Side-chain swaps in a nanobody modeled against a Sulfurovum CI repressor domain-containing protein

The target was the bacteriophage CI repressor N-terminal domain-containing protein from an unclassified Sulfurovum.

Target sequence: MIEFDDTITRLKQVLAQKTQKEKILDKEVAASLQLSPQYFAVIKRRKKIPYEALAHFSKQHGINLNWLLLAQDPPYLT

Starting nanobody (the binder), numbered sequentially along the chain: QVQLVESGGGLVQAGGSLRLSCAASGFTFKVWRMEWYRQAPGKEREGSVAVIDRGHGTRYADSVKGRFTISRDNAKNTVYLQMNSLKPEDTAVYYCNVITKDEDGEVFFYWGQGTQVTVSA

The two are predicted to dock like this:
Amino acid sequence: MIEFDDTITRLKQVLAQKTQKEKILDKEVAASLQLSPQYFAVIKRRKKIPYEALAHFSKQHGINLNWLLLAQDPPYLT
Amino acid sequence: QVQLVESGGGLVQAGGSLRLSCAASGFTFKVWRMEWYRQAPGKEREGSVAVIDRGHGTRYADSVKGRFTISRDNAKNTVYLQMNSLKPEDTAVYYCNVITKDEDGEVFFYWGQGTQVTVSA
Repeated sequence: MIEFDDTITRLKQVLAQKTQKEKILDKEVAASLQLSPQYFAVIKRRKKIPYEALAHFSKQHGINLNWLLLAQDPPYLT
Repeated sequence: QVQLVESGGGLVQAGGSLRLSCAASGFTFKVWRMEWYRQAPGKEREGSVAVIDRGHGTRYADSVKGRFTISRDNAKNTVYLQMNSLKPEDTAVYYCNVITKDEDGEVFFYWGQGTQVTVSA
């Protein structure tokens, strides 16, 4: 099952590893998805998965989209 | 201050076993996920080889399934990776990663400095 909160946590994990930060803010998540902070707040409240934005993020960062959505290893495509 | 310290690495012959430990200190938040990942010399980081997820149980990469076992001792705030039937391909630096959530749902990420595992033929 694809869960909004788990998907965003894995996205935050990617960002935390790249930036060496222990915490990733919602505005940083929104920026990484090329979404406005206002729009991201709406989809977070509704638990609406931004599939197209996640697909672009995964392509940009070499991420396995199935890992991002479903926790199916490996996380990185090489 | 949150600290993760990996230990238990070393040199072992193929077919041997090692038990890695990841001791966590300084947490005031609940642990949401604990995982081990590895990076072999000159190669990109592999995905998680073993994971304990809240609500999803344990998971293993296909390359280690049946040989590695992840476990947790809550009283000692420690996670373990039992590695059996080791192969030269298992040679890597092994890293522990911990993800916590506070009561507001804020997510925090911690990782250690790694422990070297070398498996000789």

All structures and effects on binding were computed predictions, presumed reasonable but never measured.

The first step combined p.Ser48Arg in the framework with p.Phe109Tyr in CDR3. Put simply, these swaps were predicted to make the binder hold the target less tightly. Phe109 had rested against target Lys12, Gln13, Ala16 and Glu22, with a backbone hydrogen bond to Glu22, while Ser48 only grazed target Asp73. The variant could not be placed reliably, which left the responsible swap unclear.

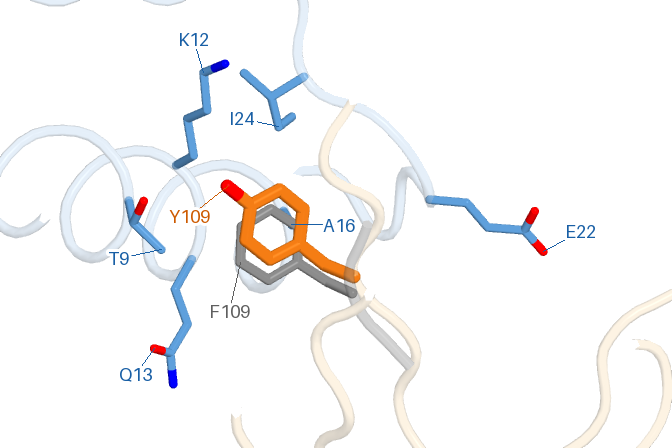
The p.Phe109Tyr swap beside target Lys12, Gln13, Ala16 and Glu22, with the old side chain gray, the new one orange and target residues blue. Dashes in these pictures mark polar contacts in a single prediction; the text follows the consensus of the predictions, so the two can differ.

Judged against the parent sequence, still the starting design, the CDR3 swaps p.Ile99Asn and p.Phe109Asn conferred diminished predicted binding. Ile99 had lain at the edge of target Thr9 and Gln13. No dependable complex emerged, perhaps because two small amides could not replace the lost nonpolar surface.

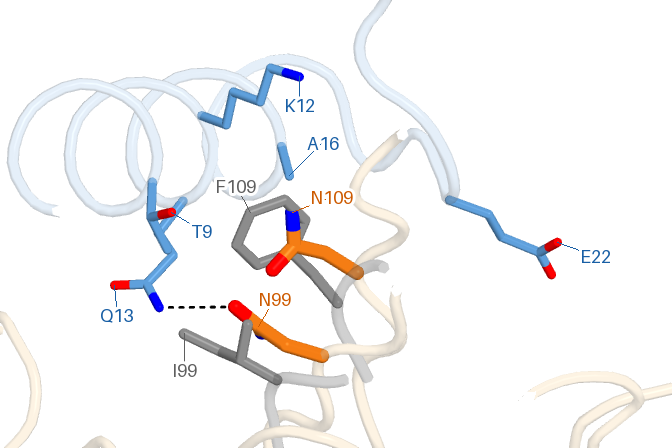
The p.Ile99Asn and p.Phe109Asn swaps near target Thr9, Gln13 and Ala16.

Modeled next were p.Val51Asn in CDR2 and p.Val107Pro in CDR3, which appeared to enhance binding. Position 51 had no lasting target contact either way. Val107 had only skimmed the target, whereas Pro107 settled against its helical Thr9 and Lys12, and the rigid ring may have steadied the loop. Binder Tyr37 replaced Glu35 in hydrogen bonding to target Gln13, and binder Glu106 gained a salt bridge to target Lys12. Both swaps were kept.

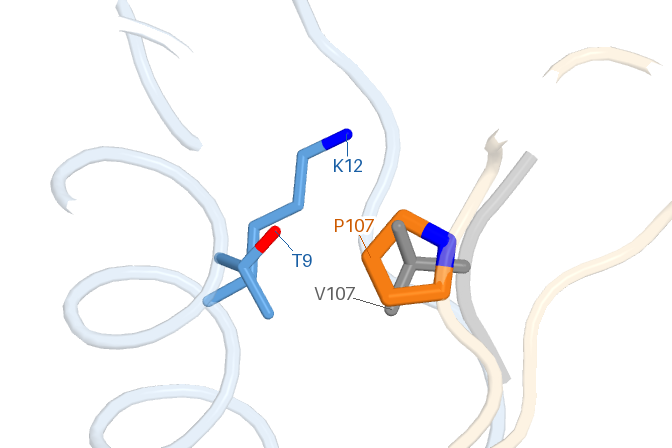
The p.Val107Pro swap with target Thr9 and Lys12.

The variant with p.Ile99Ala and p.Phe109Leu was set against this new parent sequence, and its computed binding was far inferior. Ile99 had by then packed against target Gln13, also a partner of Phe109. Both replacements were nonpolar but smaller, and the absence of a convincing pose suggested that hydrophobicity alone was not enough.

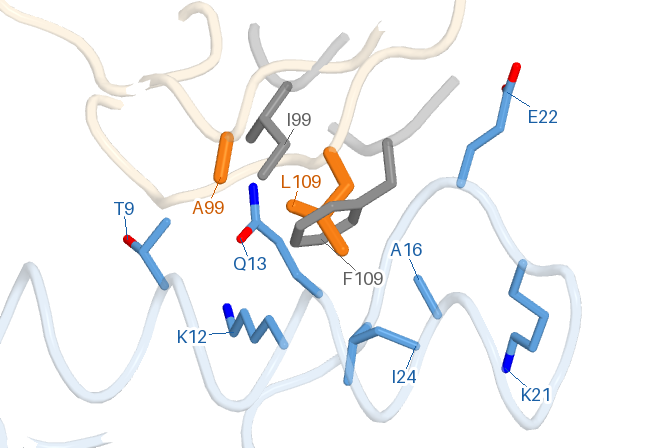
The p.Ile99Ala and p.Phe109Leu swaps near target Lys12, Gln13 and Ala16.

Introduced into the parent sequence, p.Pro107Val and p.Phe108Gly produced a large loss in predicted binding. These CDR3 swaps removed the proline at target Thr9 and Lys12 and the aromatic ring against target Lys23. The binder's placement became uncertain, possibly because the loop lost both stiffness and contact surface.

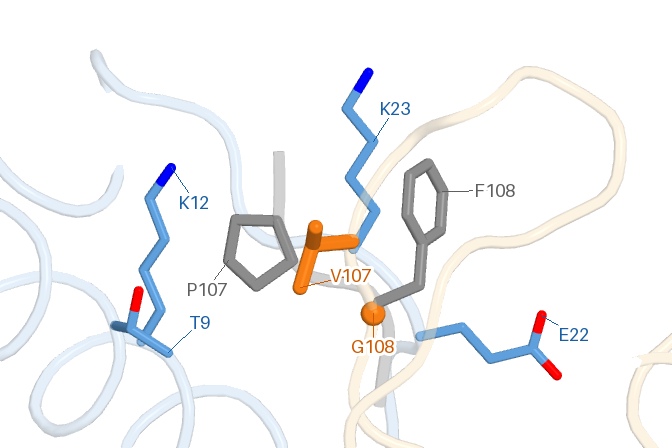
The p.Pro107Val and p.Phe108Gly swaps, overlaid on the parent pose, with target Thr9, Lys12 and Lys23.

In short, p.Ser48Thr with p.Phe109Ile was expected to make the binder stick far less tightly. Framework Ser48 had no persistent target contact, and the variant gave no trustworthy pose. Branched isoleucine may have been a poor substitute for the flat ring lying across target Lys12, Gln13 and Ala16.

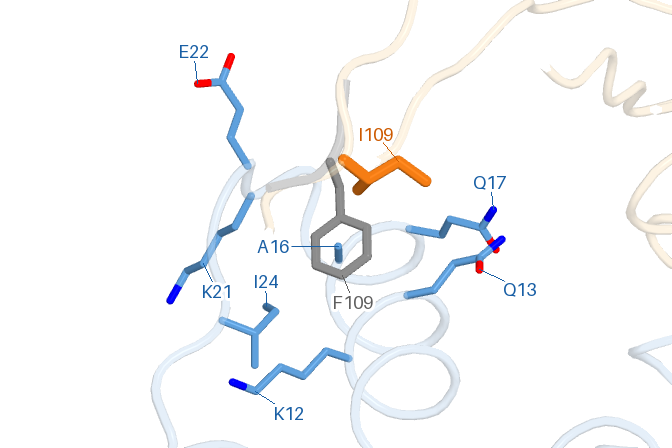
The p.Phe109Ile swap, overlaid on the parent pose, with target Lys12, Gln13, Ala16 and Glu22.

Compared with the parent sequence, p.Arg54Ser in CDR2 and p.Phe108Tyr in CDR3 conferred improved predicted binding. Neither residue at position 54 engaged the target consistently. Tyr108 preserved the packing against target Lys23 and added a hydrogen bond to it, suiting a lysine's nonpolar stem and polar tip, although its own contribution was not isolated. Both swaps were carried forward.

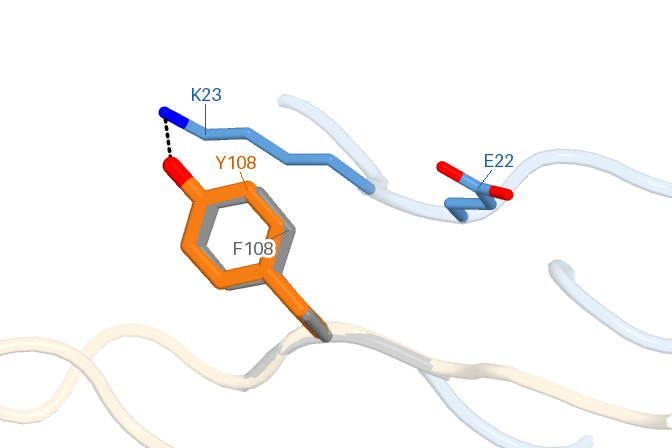
The p.Phe108Tyr swap with target Glu22 and Lys23.

The next model carried the CDR3 swaps p.Asn97Tyr and p.Thr100Ala, and they appeared to impair binding. Tyr97 reached target Gln13, which Asn97 had not held, while position 100 stayed out of contact. Binder Trp111 in the framework, however, lost its packing against target Ala16 and Gln20, so one contact came at the expense of others.

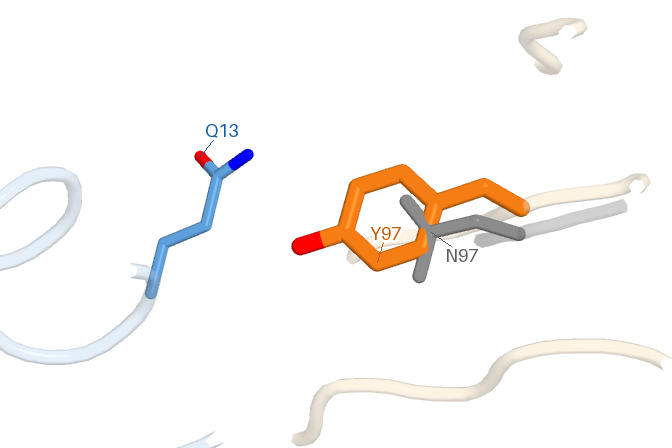
The p.Asn97Tyr swap with target Gln13.

When the variant with p.Pro107Ser and p.Phe109His was set against the parent sequence, its predicted binding was much inferior. No credible complex was obtained. Both CDR3 residues had leaned on the target helix around Lys12, and a more flexible serine and a smaller, polar ring presumably covered it poorly.

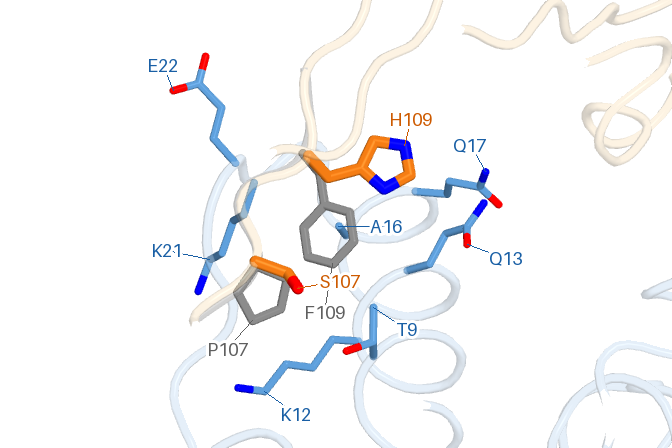
The p.Pro107Ser and p.Phe109His swaps, overlaid on the parent pose, with target Thr9, Lys12 and Gln13.

Placed in the parent sequence, p.Gly47Met and p.Tyr108Asp produced a loss in computed binding. Framework Gly47 had scarcely reached target Pro75, whereas methionine packed against target Trp67, Pro75 and Tyr76. Asp108 formed a salt bridge with target Lys23 in place of tyrosine's packing and hydrogen bond. An exposed charge pair may have been worth less than the ring, but the contacts did not settle the cause.

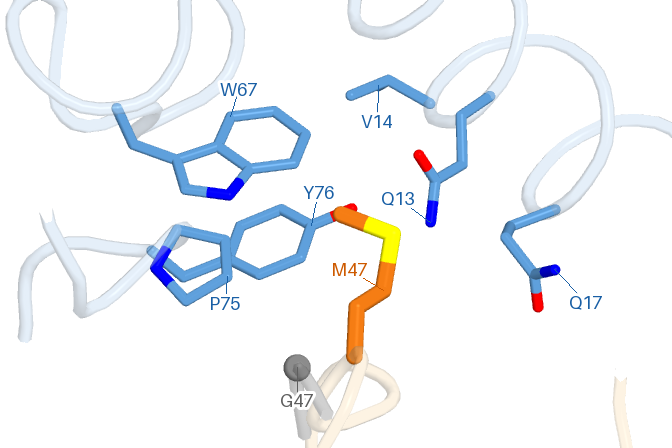
The p.Gly47Met swap with target Trp67, Pro75 and Tyr76.

Put simply, p.Gly47Tyr with p.Tyr110Thr was predicted to loosen the binder's hold greatly. Tyr47 lay against target Gln13, Trp67, Pro75 and Tyr76, but Thr110 in CDR3 gave up tyrosine's packing against target Glu22. Binder Tyr108 shifted its hydrogen bond from target Lys23 to Glu22, and binder Asp102 paired with Lys23. Again, added contact at position 47 brought no net benefit.

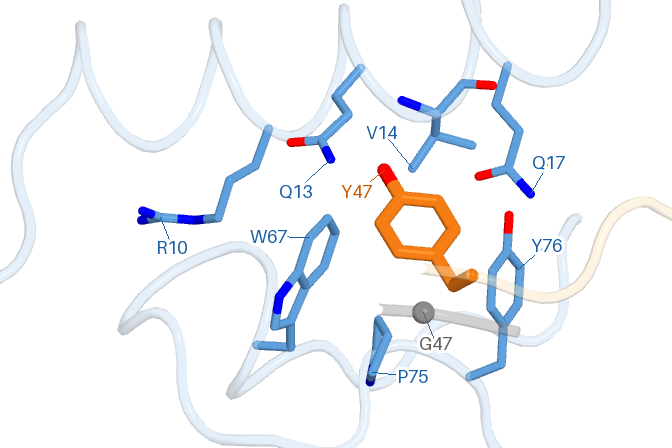
The p.Gly47Tyr swap with target Gln13, Trp67, Pro75 and Tyr76.

Judged against the parent sequence, p.Ser48Val with p.Asn97Tyr conferred improved predicted binding. Framework position 48 remained off the interface, while Tyr97 spanned the target's helical Gln13 and Gln17, whose amides can lie against an aromatic face. Binder Glu35 and Tyr37 gained hydrogen bonds to Gln13 and Gln17, respectively, and binder Trp32 packed against target Thr9. Trp111 lost the same contacts as in the eighth step, so the value of Tyr97 seemed to depend on the accompanying swap. Both swaps were retained.

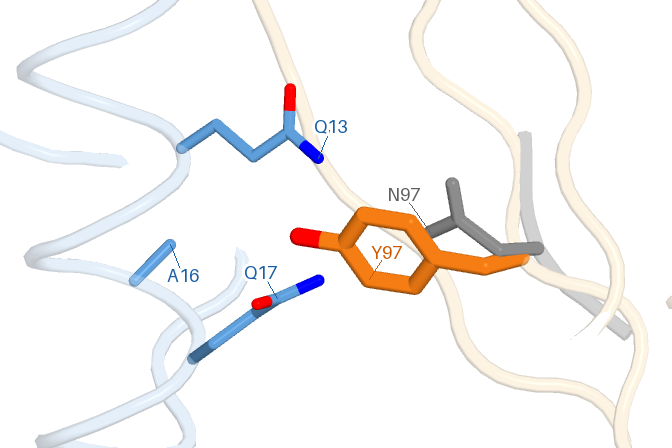
The p.Asn97Tyr swap with target Gln13, Ala16 and Gln17.

The CDR3 swaps p.Ile99Val and p.Glu106Leu were then modeled, and they appeared to impair binding severely. The shorter Val99 only brushed target Gln13. Leu106 still lay against target Lys23 and removed a like charge near target Asp26, but forfeited the salt bridge to target Lys12. Binder Lys101 also lost its salt bridge to target Asp6. Reduced packing and charge pairing could both have contributed.

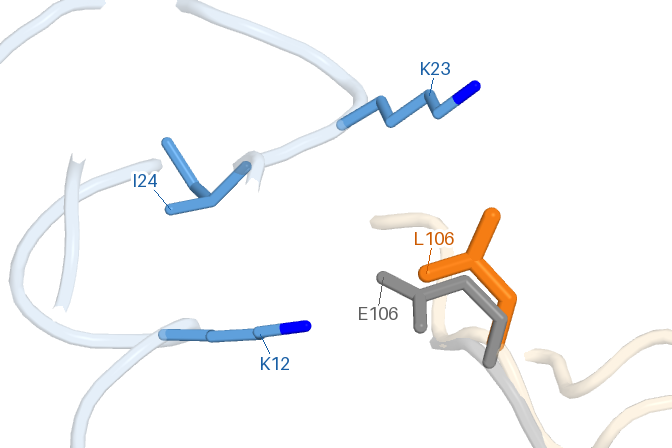
The p.Glu106Leu swap with target Lys12 and Lys23.

The variant with p.Thr100Ala and p.Gly105Asn, both in CDR3, was set against the parent sequence, and its computed binding was superior. Position 100 again stayed clear of the target. Asn105 supplied an amide that hydrogen bonded to target Asp5, where glycine had made no lasting contact. Binder Glu106 gained a salt bridge to target Lys44, perhaps offsetting the loss of its packing on target Lys23 and of Tyr108's hydrogen bond there. Both swaps joined the parent sequence.

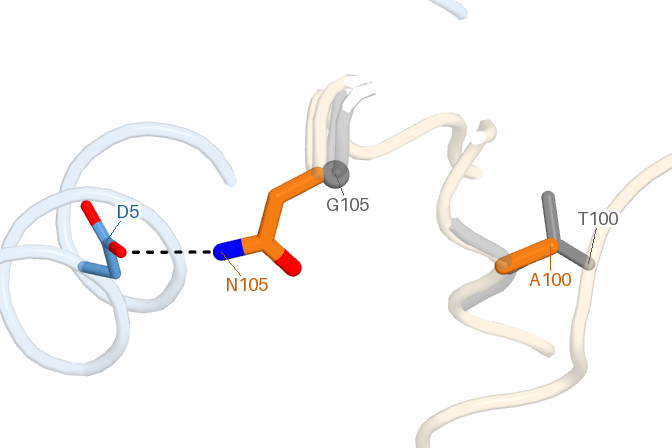
The p.Thr100Ala and p.Gly105Asn swaps, shown with target Asp5.

Introduced into that sequence, p.Tyr97Asn and p.Pro107Ala produced a steep loss in predicted binding. These smaller CDR3 side chains made only glancing contact, giving up the packing at target Gln13 and Gln17 and at target Thr9 and Lys12. Binder Tyr108 regained its hydrogen bond to target Lys23, evidently without compensating.

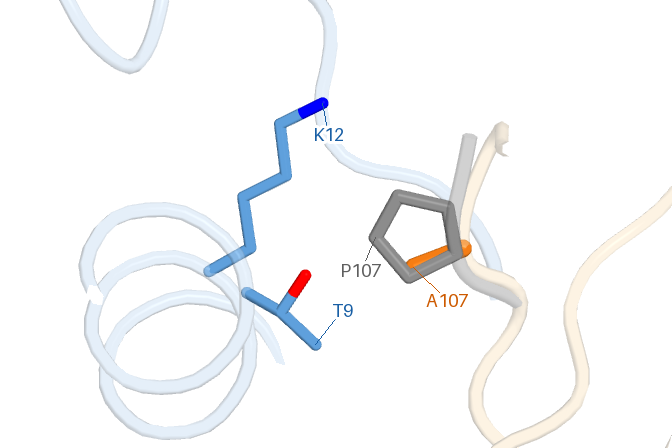
The p.Pro107Ala swap with target Thr9 and Lys12.

In short, p.Asn51Arg with p.Tyr97Asn was expected to make the binder stick much less tightly. Position 51 in CDR2 merely grazed target Asp73 before and after, while Asn97 lost contact with target Gln13 and Gln17. Binder Trp32, Tyr37 and Ile99 also lost contacts along that helix, although Trp111 and Tyr108 recovered some. With Pro107 intact, this suggested that Tyr97 had come to support its neighbors.

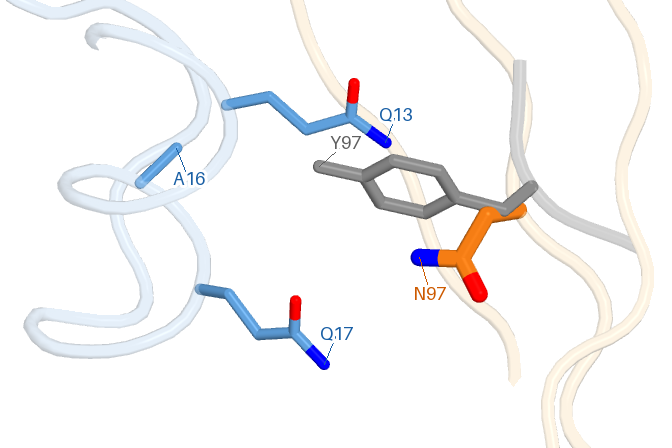
The p.Tyr97Asn swap with target Gln13, Ala16 and Gln17.

Relative to the parent sequence, p.Tyr97Gln and p.Pro107Trp conferred sharply diminished predicted binding. The variant had no reliable pose. Glutamine removed the ring over target Gln13 and Gln17, and tryptophan may have been too bulky for proline's place beside target Thr9 and Lys12.

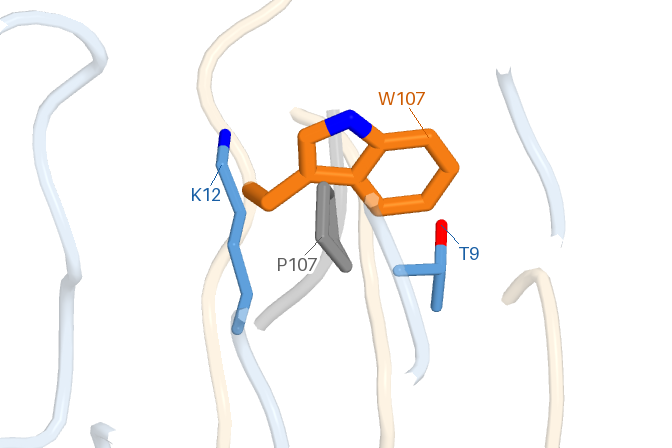
The p.Pro107Trp swap with target Thr9 and Lys12.

Modeled together, the CDR3 swaps p.Tyr108Phe and p.Phe109Tyr appeared to leave binding essentially unaffected. Phe108 still packed against target Lys23. Tyr109 kept phenylalanine's contacts and added a hydrogen bond to the backbone of target Thr9. The rings thus seemed to matter more than the hydroxyls, and the first step's result may have reflected Arg48 or the earlier background. The parent sequence was left unchanged.

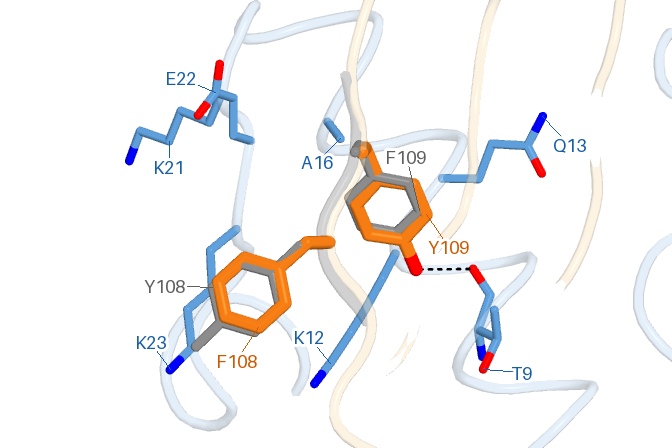
The p.Tyr108Phe and p.Phe109Tyr swaps with target Thr9, Lys12, Glu22 and Lys23.

The variant with p.Tyr97Gln and p.Pro107Leu was set against the parent sequence, and its predicted binding was far inferior. Gln97 hydrogen bonded to target Gln13 instead of packing across Gln13 and Gln17, and Leu107 kept target Thr9 but lost Lys12. The binder shifted, with Trp111 and Tyr108 gaining contacts while Trp32 and Lys101 lost their hold on target Asp6. The original rings may have helped to fix its position along the helix.

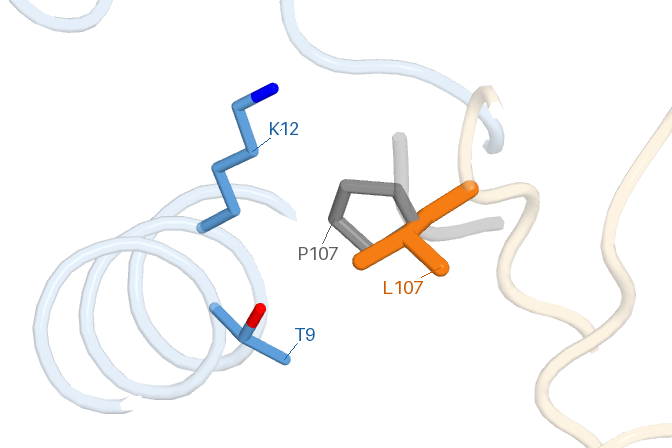
The p.Pro107Leu swap with target Thr9 and Lys12.

The best design came from the fourteenth step and carried p.Ser48Val, p.Val51Asn, p.Arg54Ser, p.Asn97Tyr, p.Thr100Ala, p.Gly105Asn, p.Val107Pro and p.Phe108Tyr. Its interface was modeled with confidence, and its predicted binding far exceeded that of the starting design.

Final sequence: QVQLVESGGGLVQAGGSLRLSCAASGFTFKVWRMEWYRQAPGKEREGVVANIDSGHGTRYADSVKGRFTISRDNAKNTVYLQMNSLKPEDTAVYYCYVIAKDEDNEPYFYWGQGTQVTVSA

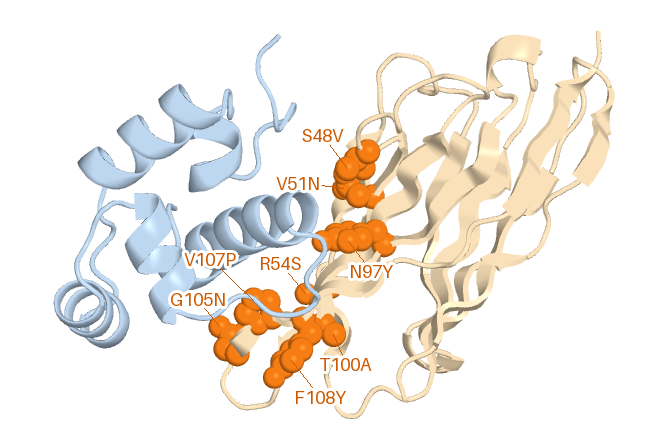
The final complex, with the target pale blue, the binder pale orange and side chains that differ from the start as orange spheres.

Because every step paired two swaps, preferences at single positions remained inferences. The predictions favored a CDR3 that covered the target helix from Asp5 to Gln17 and the loop at Glu22 and Lys23. Its core was phenylalanine or tyrosine at binder position 109, proline at 107, isoleucine at 99 and, alongside Val48, tyrosine at 97. Aromatic rings at 108 and 110 covered the target loop. Around this core the models favored complementary polar groups: binder Glu106 among target Lys12, Lys23 and Lys44, binder Lys101 and Asn105 at target Asp6 and Asp5, and binder Glu35 and Tyr37 at target Gln13 and Gln17. Binder Arg59 also paired with target Asp73.

The predictions disfavored variants that shrank the core side chains, replaced Pro107, removed the aromatic rings or neutralized Glu106. Bulk at position 47 added contacts without improving either variant that carried it, and new polar bonds did not rescue variants that had lost ring packing.